The target is a DUF3788 domain-containing protein: MFERMLDKSRKPDEAEIREYIGEDSYKRLCQFESILSEQYQLSKELRFPFGNHYGWGYKLSHKSIHLCYAFFEKGAFTITVQIGDRQVPKAEQIIAEMSPKARELWANRYPCGDIGGWIHYRVLEDEELAEVISFVNAKRAPK

The starting antibody Fv, with its heavy (H:) and light (L:) chains each numbered sequentially, is: VH: QITLKESGPTLVKPTQTLTLTCTFSGFSISTPHFVGSWIRQPPGKALEWLALIFHNDDKENNPSLKSRLTVTKDTSKNQVVLTMTNMDPVDTATYYCARVGPLGELDYWGQGTLVTVSS VL: DIQMTQSPSSLSTSVGDRVTITCRASQGIDDELAWYQQKPGKAPKLLIYEANSLTSGVASRFSGSGSGTDFTFTISSLQPEDVATYFCQQSEDFPLTFGQGTKLEIK

Structure prediction before any mutation:
Amino acid sequence: MFERMLDKSRKPDEAEIREYIGEDSYKRLCQFESILSEQYQLSKELRFPFGNHYGWGYKLSHKSIHLCYAFFEKGAFTITVQIGDRQVPKAEQIIAEMSPKARELWANRYPCGDIGGWIHYRVLEDEELAEVISFVNAKRAPK
Amino acid sequence: QITLKESGPTLVKPTQTLTLTCTFSGFSISTPHFVGSWIRQPPGKALEWLALIFHNDDKENNPSLKSRLTVTKDTSKNQVVLTMTNMDPVDTATYYCARVGPLGELDYWGQGTLVTVSS
Amino acid sequence: DIQMTQSPSSLSTSVGDRVTITCRASQGIDDELAWYQQKPGKAPKLLIYEANSLTSGVASRFSGSGSGTDFTFTISSLQPEDVATYFCQQSEDFPLTFGQGTKLEIK
Repeated sequence: MFERMLDKSRKPDEAEIREYIGEDSYKRLCQFESILSEQYQLSKELRFPFGNHYGWGYKLSHKSIHLCYAFFEKGAFTITVQIGDRQVPKAEQIIAEMSPKARELWANRYPCGDIGGWIHYRVLEDEELAEVISFVNAKRAPK
Repeated sequence: QITLKESGPTLVKPTQTLTLTCTFSGFSISTPHFVGSWIRQPPGKALEWLALIFHNDDKENNPSLKSRLTVTKDTSKNQVVLTMTNMDPVDTATYYCARVGPLGELDYWGQGTLVTVSS
Repeated sequence: DIQMTQSPSSLSTSVGDRVTITCRASQGIDDELAWYQQKPGKAPKLLIYEANSLTSGVASRFSGSGSGTDFTFTISSLQPEDVATYFCQQSEDFPLTFGQGTKLEIK
């Protein structure tokens, strides 16, 4: 059950996030953040963005440029990334070598622009971190 | 190419019920995370948000219009439908449907349809 | 409800000029703000989302900034095709609300 943290009036602290997403997911989230911090001038903000199904998450940015959201779920987290039209060629290069899960998420992306779209990648396994980081890198190349 | 098109009557009488239909092309409203919305604009005035519906049929209505609004969707026809009861001349406006992006941005709009409420 | 106040209500300036439009929220909305362009007889067109993210296909002369309650929309060098009304919109809380608009004209 991957329930989102939907109570806008109860801002979670780090201990609450860790307990909610679970220990294995918390380690993956910390590793994800660590890798992005090496690749970008990363900033992280706890937010409750639009929509009754997103809930609490981290907005992750390179300086002021939005990279992705990491939304907290019971036992997991989902990385939400927008790939614009100009980034689609790079995304399609990397997708060809990815898991069936990643290819299906790309094929069924929530469309924006002419050919771009939004990816909602629920991270459940350590091996998936590399794929979701590659989507972030397709949005914006590391410095 | 994603397009939205509003259809319905352009002239209604006071007290009548307005039904407007938004037909999506190039995008399935069954898509997870879909949000569809209705917005209106009286001539020469600001935009006013009316209602929205999520892919799972959760809904939000502008409280200023109370129970006058009903928003539904028909996934088999790829349509979002607005019903607005007890129309009044003050409700004369261009009515737009729009798709709401994951961050609350209205990223695709229909061309709009002017609805005149007059005796 | 979150009130969105734009200023100025209208602006007349020359091709090539820098244009600045401001939008103030009646309470904090973090970065949950979008900017739209509306030409006469047309639907609004999304230019900027999340305060400063440029929509795909939108010219780089358009930009946005701000967070919290105070937001700025900028056209770095006005072009003839930019004659329009510009609106901000917040998505922090329901109901979604729009600014009253800024009508931009060329002298």

Every structure and every change in binding described here is computed, not measured.

Step 1 is H:G101L + L:E92Y, and computationally it compares favorably with the starting design. In CDR-H3, H:Gly101 has no stable partner, whereas leucine reaches Cys112 of the target, whose residues carry no prefix. In CDR-L3, tyrosine replaces the salt bridge from L:Glu92 to Lys8 with packing against that lysine, keeps the backbone hydrogen bond to it, and adds one to Gly51. The extra nonpolar contact may outweigh the lost charge pairing. This variant becomes the incumbent.

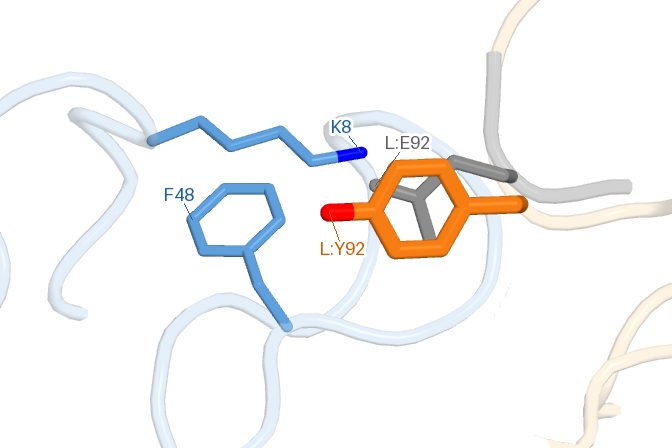
L:E92Y beside Lys8 and Phe48, with the old side chain gray, the new one orange and target residues blue. Here and below, any dashes link polar atoms that lie close in one sampled model; some don't hold up in repeat predictions, and the text doesn't count them.

Step 2, H:H33T + H:L103V, is a large predicted loss for binding. Threonine preserves the contact of H:His33 with His120. H:Leu103 lies against Pro49, Tyr54, Tyr69 and Trp118, but valine reaches only Tyr69 and Trp118. Although both are hydrophobic, valine is probably too short to fill this aromatic patch.

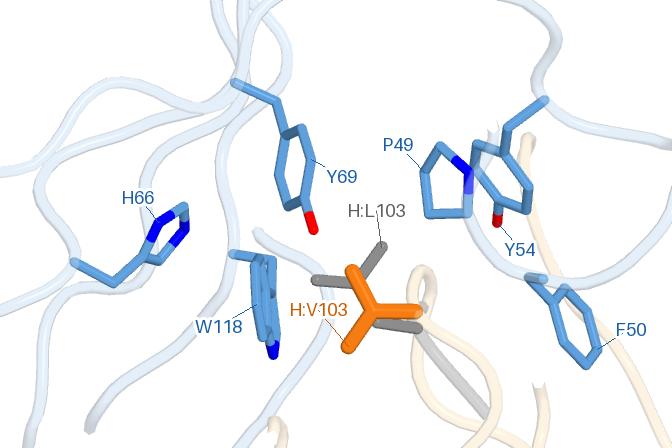
H:L103V among target Pro49, Tyr54, Tyr69 and Trp118.

Under H:V35I + H:L101I, step 3, modelled binding is far worse. H:Val35 only grazes Phe50 and Tyr110, while isoleucine presses against Phe50. At H:101, isoleucine contacts Tyr110 where leucine meets Cys112. These contacts do not explain so large a drop, and the step 1 design remains the incumbent.

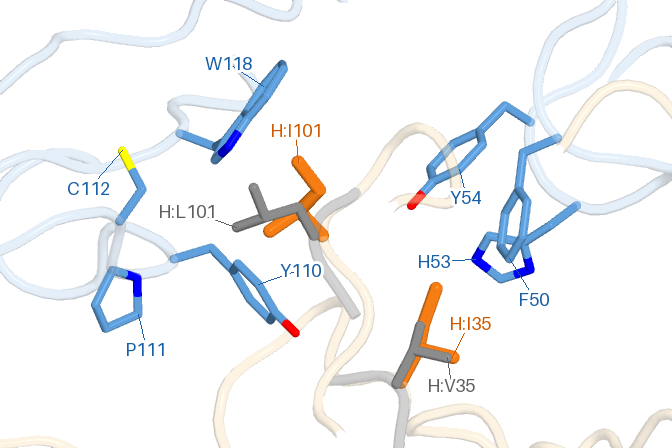
H:V35I + H:L101I near target Phe50, Tyr110 and Cys112.

In step 4, the binder carrying H:V100M + L:S91Y is computed to bind less well than the incumbent. Methionine keeps the backbone hydrogen bond to Tyr110 but loses valine's contact with Phe50, and L:Tyr91 loses serine's main-chain bond to that same residue. The pose shifts, and L:Glu32 lets go of Pro49 and Phe50. The space around Phe50 may be too tight for one or both larger side chains.

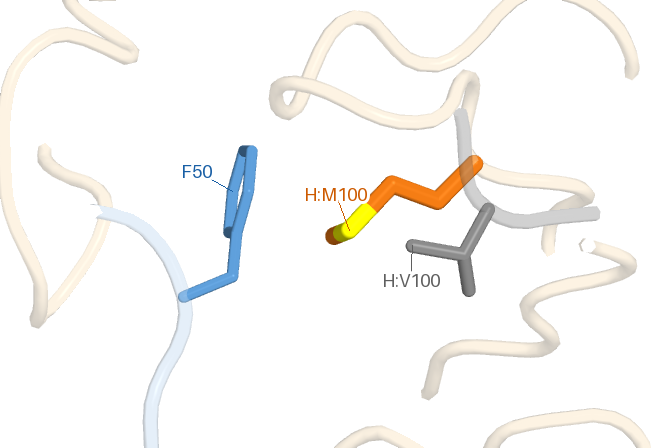
H:V100M beside target Phe50.

Step 5, H:L101Y + L:S91P, is a predicted loss. H:Tyr101 retains leucine's contact with Cys112 and adds Trp118, while the main-chain bond at L:91 moves from Phe50 to Gly51. Proline restricts the backbone and could distort CDR-L3, but the contacts themselves show no clear cause.

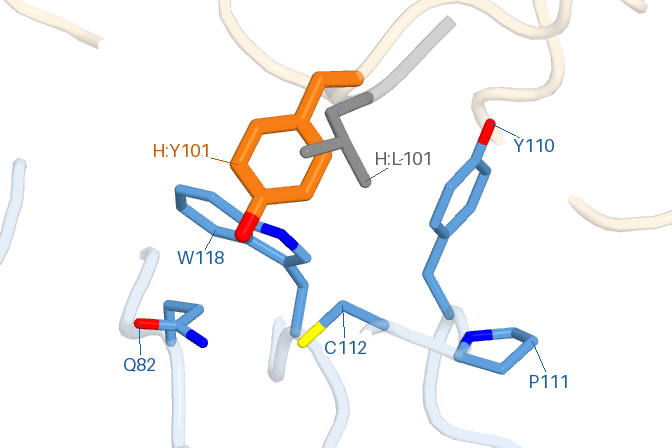
H:L101Y near target Cys112 and Trp118.

Under H:L52E + L:Y92E, step 6, binding is expected to be far worse. H:Leu52 in CDR-H2 rests on Phe50, and glutamate all but loses that contact, plausibly because a carboxylate is a poor partner for a nonpolar ring. L:Glu92 keeps tyrosine's backbone bonds and trades its packing against Lys8 for a salt bridge, which does not rescue the pair.

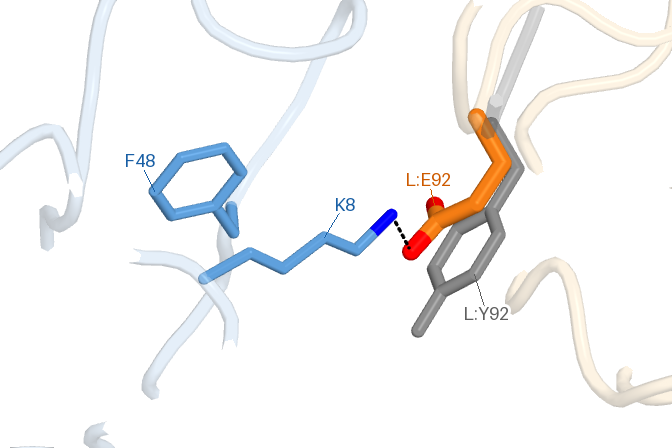
L:Y92E beside target Lys8 and Phe48.

Step 7 introduces H:T31N + H:Y108W, which computationally binds better than the incumbent. In CDR-H1, H:Thr31 brushes Tyr110, and asparagine extends this light contact to Asn108 and Arg109. In CDR-H3, H:Trp108 gives up tyrosine's hydrogen bond to the Gly113 backbone and lies against Pro111, a common pairing for aromatic rings. H:His33 and the H:Val35 backbone also engage Tyr110, so the benefit may come from a closer fit along this strand. Both substitutions are carried forward.

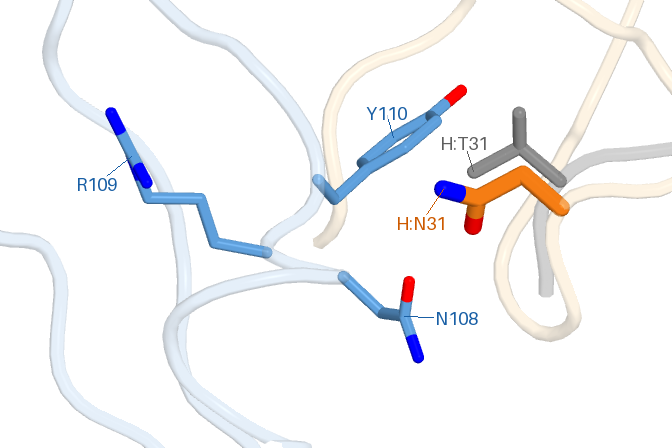
H:T31N alongside target Asn108, Arg109 and Tyr110.

Step 8, H:L103D + L:F94W, is a loss for modelled binding. L:Trp94 meets Phe50 and Gly51 just as phenylalanine does. H:Asp103 holds on to Trp118 but loses leucine's contacts with Pro49 and Tyr69. As with valine, a shorter side chain seems to leave the patch underfilled, and aspartate also brings a charge that is costly to bury.

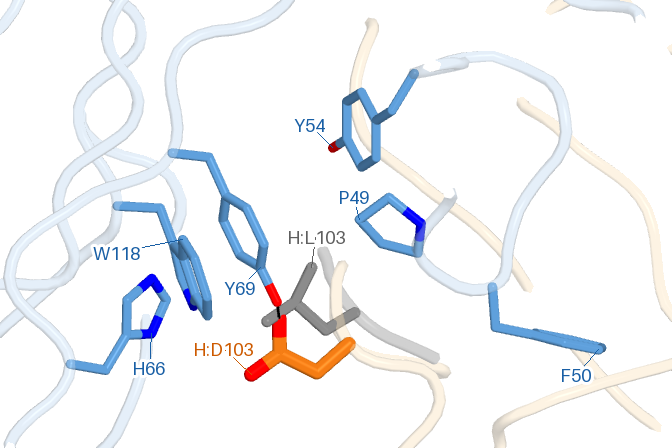
H:L103D among target Pro49, Tyr69 and Trp118.

With H:N31V + H:W108F, step 9, predicted binding is worse. H:Val31 sits more firmly on Tyr110 than asparagine does, but H:Phe108 loses Pro111 and only skims Gly113. The Tyr110 contacts that H:His33 and H:Val35 acquire in step 7 also disappear, which supports the idea that they help the incumbent.

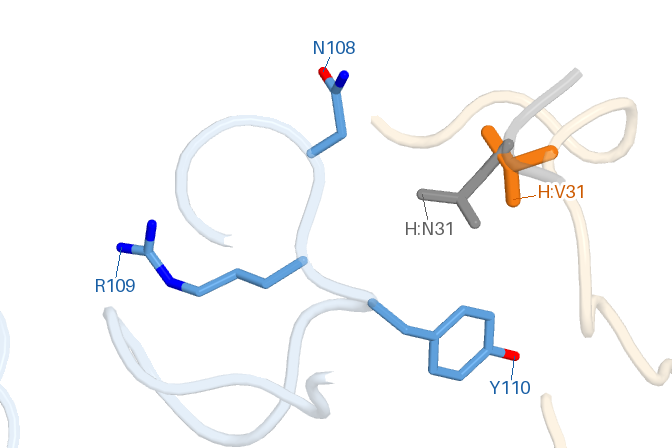
H:N31V alongside target Asn108, Arg109 and Tyr110.

In step 10, the binder carrying H:F34Y + H:P102Q is computed to bind far less well. In the incumbent, H:Phe34 is at the fringe of Tyr110, while H:Pro102 nestles among Tyr110, Trp118 and His120 with its backbone bonded to Tyr54. The variant yields no reliable pose, so its contacts are unknown. Replacing a rigid, well-enclosed ring with flexible, polar glutamine is a plausible cause, though H:F34Y may contribute.

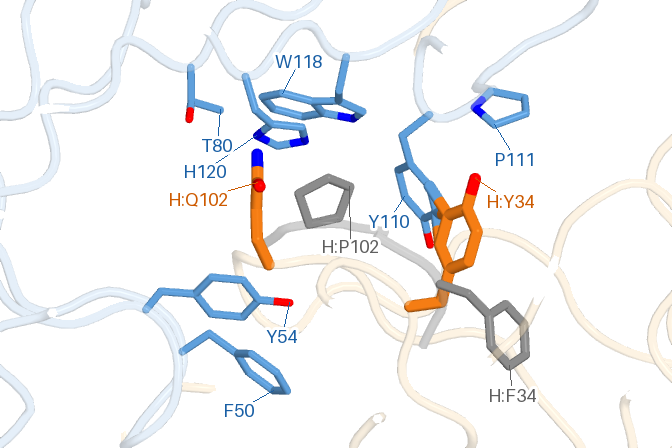
H:F34Y + H:P102Q with target Tyr54, Tyr110, Trp118 and His120.

Step 11, L:F94L + L:L96E, is a large predicted loss. The ring of L:Phe94 covers Phe50 and Gly51, whereas leucine finds no lasting contact. Position L:96 stays at the edge of Phe50 but now carries a charge. Either change could weaken the nonpolar surface that CDR-L3 offers Phe50, and neither is kept.

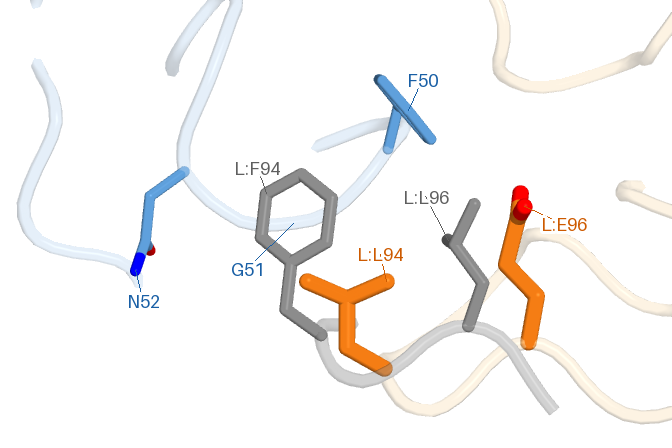
L:F94L + L:L96E near target Phe50, Gly51 and Asn52.

Under H:L101G + L:E32M, step 12, modelled binding is better. H:Leu101 makes only glancing contacts in the incumbent, so returning to glycine sacrifices little packing. In CDR-L1, methionine loses glutamate's hydrogen bond to the Phe50 backbone but stays against Pro49, whose nonpolar ring may prefer an uncharged neighbor. Elsewhere, H:His33 gains a hydrogen bond to Tyr54 as H:Pro102 loses one, and H:Phe54 reaches Asn52. Neither substitution can be credited alone, and both enter the new incumbent.

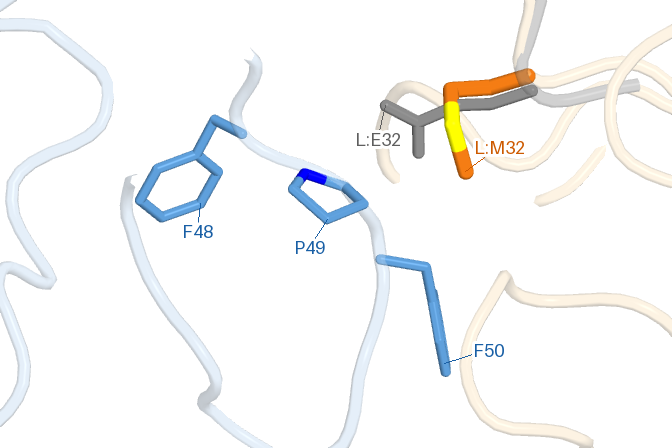
L:E32M beside target Phe48, Pro49 and Phe50.

Step 13, H:H33S + L:Y92E, compares unfavorably with this incumbent in the computation. H:His33 touches Tyr54, Tyr110 and His120, and hydrogen-bonds to Tyr54 and, through its backbone, Asn52. Serine keeps Tyr110 and bonds to His120 but loses Asn52 and Tyr54, probably being too small to span the site. L:Glu92 again exchanges packing against Lys8 for a salt bridge.

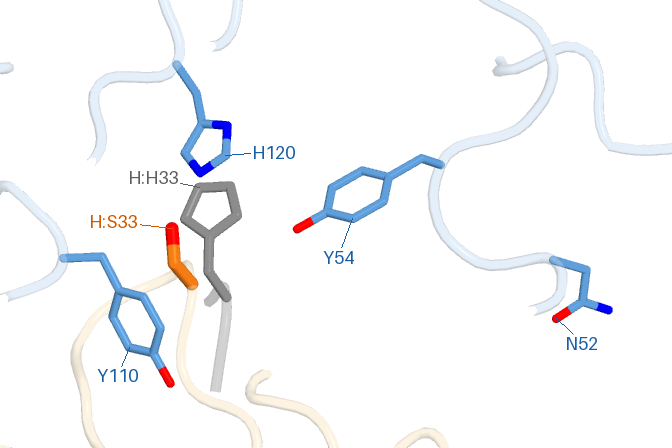
H:H33S among target Asn52, Tyr54, Tyr110 and His120.

Step 14, H:G101K + L:L96I, is a loss for predicted binding. Glycine brushes Phe50 and Tyr110, and lysine passes near Gln82, Tyr110, Cys112 and Trp118 without settling on any. L:Ile96 is as marginal to Phe50 as leucine. An unpaired charge may be costly here, and the step 12 contacts of H:His33 with Tyr54 and H:Phe54 with Asn52 are lost.

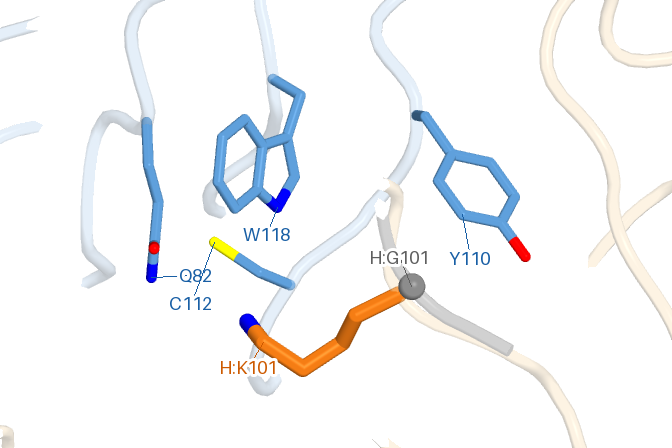
H:G101K near target Gln82, Tyr110, Cys112 and Trp118.

Under L:D31T + L:Y92W, step 15, binding is expected to be far worse. Threonine removes the repulsion between L:Asp31 and Glu45, but also the salt bridge to Lys59. L:Trp92 keeps tyrosine's interactions with Lys8 and adds Phe48. The missing salt bridge is a likely contributor, although the bulkier ring could also disturb the fit, since several heavy-chain contacts vanish.

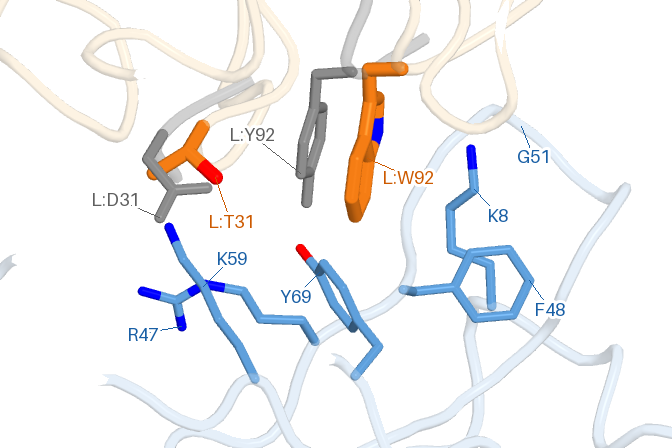
L:D31T + L:Y92W with target Lys8, Arg47, Phe48 and Lys59.

In step 16, the binder carrying H:F34I + L:S56H is computed to bind much less well than the incumbent. H:Ile34 contacts Tyr110 but lacks phenylalanine's backbone bond to Asn52, and H:Phe27 and H:Asn31 both lose Tyr110, suggesting a rearranged CDR-H1. In CDR-L2, L:His56 stays against Asp85 and reaches Gly113 but forfeits serine's hydrogen bond to the Asp85 backbone.

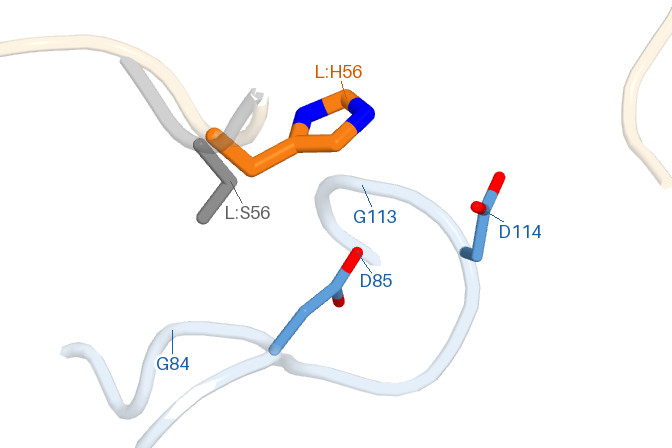
L:S56H near target Gly84, Asp85, Gly113 and Asp114.

The best design of the series is the step 12 variant, which differs from the start by H:T31N + H:Y108W + L:E32M + L:E92Y. It has a confidently modelled interface and is predicted to bind far better than the start: VH: QITLKESGPTLVKPTQTLTLTCTFSGFSISNPHFVGSWIRQPPGKALEWLALIFHNDDKENNPSLKSRLTVTKDTSKNQVVLTMTNMDPVDTATYYCARVGPLGELDWWGQGTLVTVSS VL: DIQMTQSPSSLSTSVGDRVTITCRASQGIDDMLAWYQQKPGKAPKLLIYEANSLTSGVASRFSGSGSGTDFTFTISSLQPEDVATYFCQQSYDFPLTFGQGTKLEIK

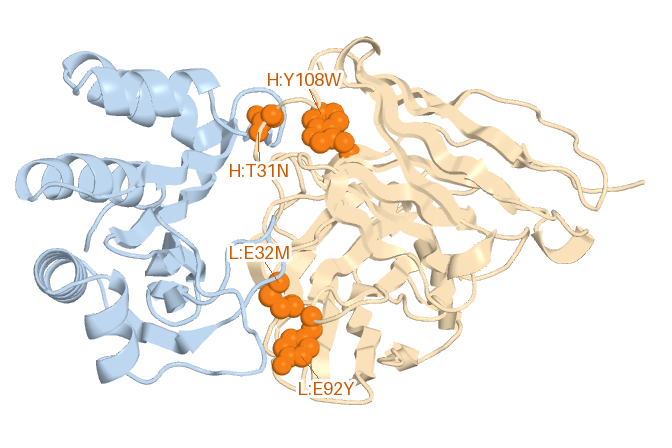
The whole final complex, with the target pale blue, the binder pale orange and side chains that differ from the start as orange spheres.

The predictions favor a binder that fits closely around two largely nonpolar regions, though with substitutions always paired, each preference is an inference. Pro49 and Phe50 call for hydrophobic partners, here H:Val35, H:Leu52, H:Val100, L:Met32 and L:Phe94, beside a small L:Ser91. The surface formed by Tyr54, Tyr110, Trp118 and His120 suits the rings of H:His33 and H:Pro102, while H:Leu103 has the length to bridge Pro49, Tyr69 and Trp118.

Around this core, the models favor CDR-H1 backbone bonds to Asn52, acidic L:Asp31 and L:Glu50 facing Lys59, and tyrosine over glutamate at L:92 against Lys8. H:Asn31 and H:Trp108 are favored together, although the tryptophan has no steady contact in the final model, and glycine suffices at H:101. The predictions argue against new charges near the aromatic residues, shorter side chains at H:33 and H:103, extra bulk at H:35, H:100 and L:91, and replacing H:Phe34 or H:Pro102.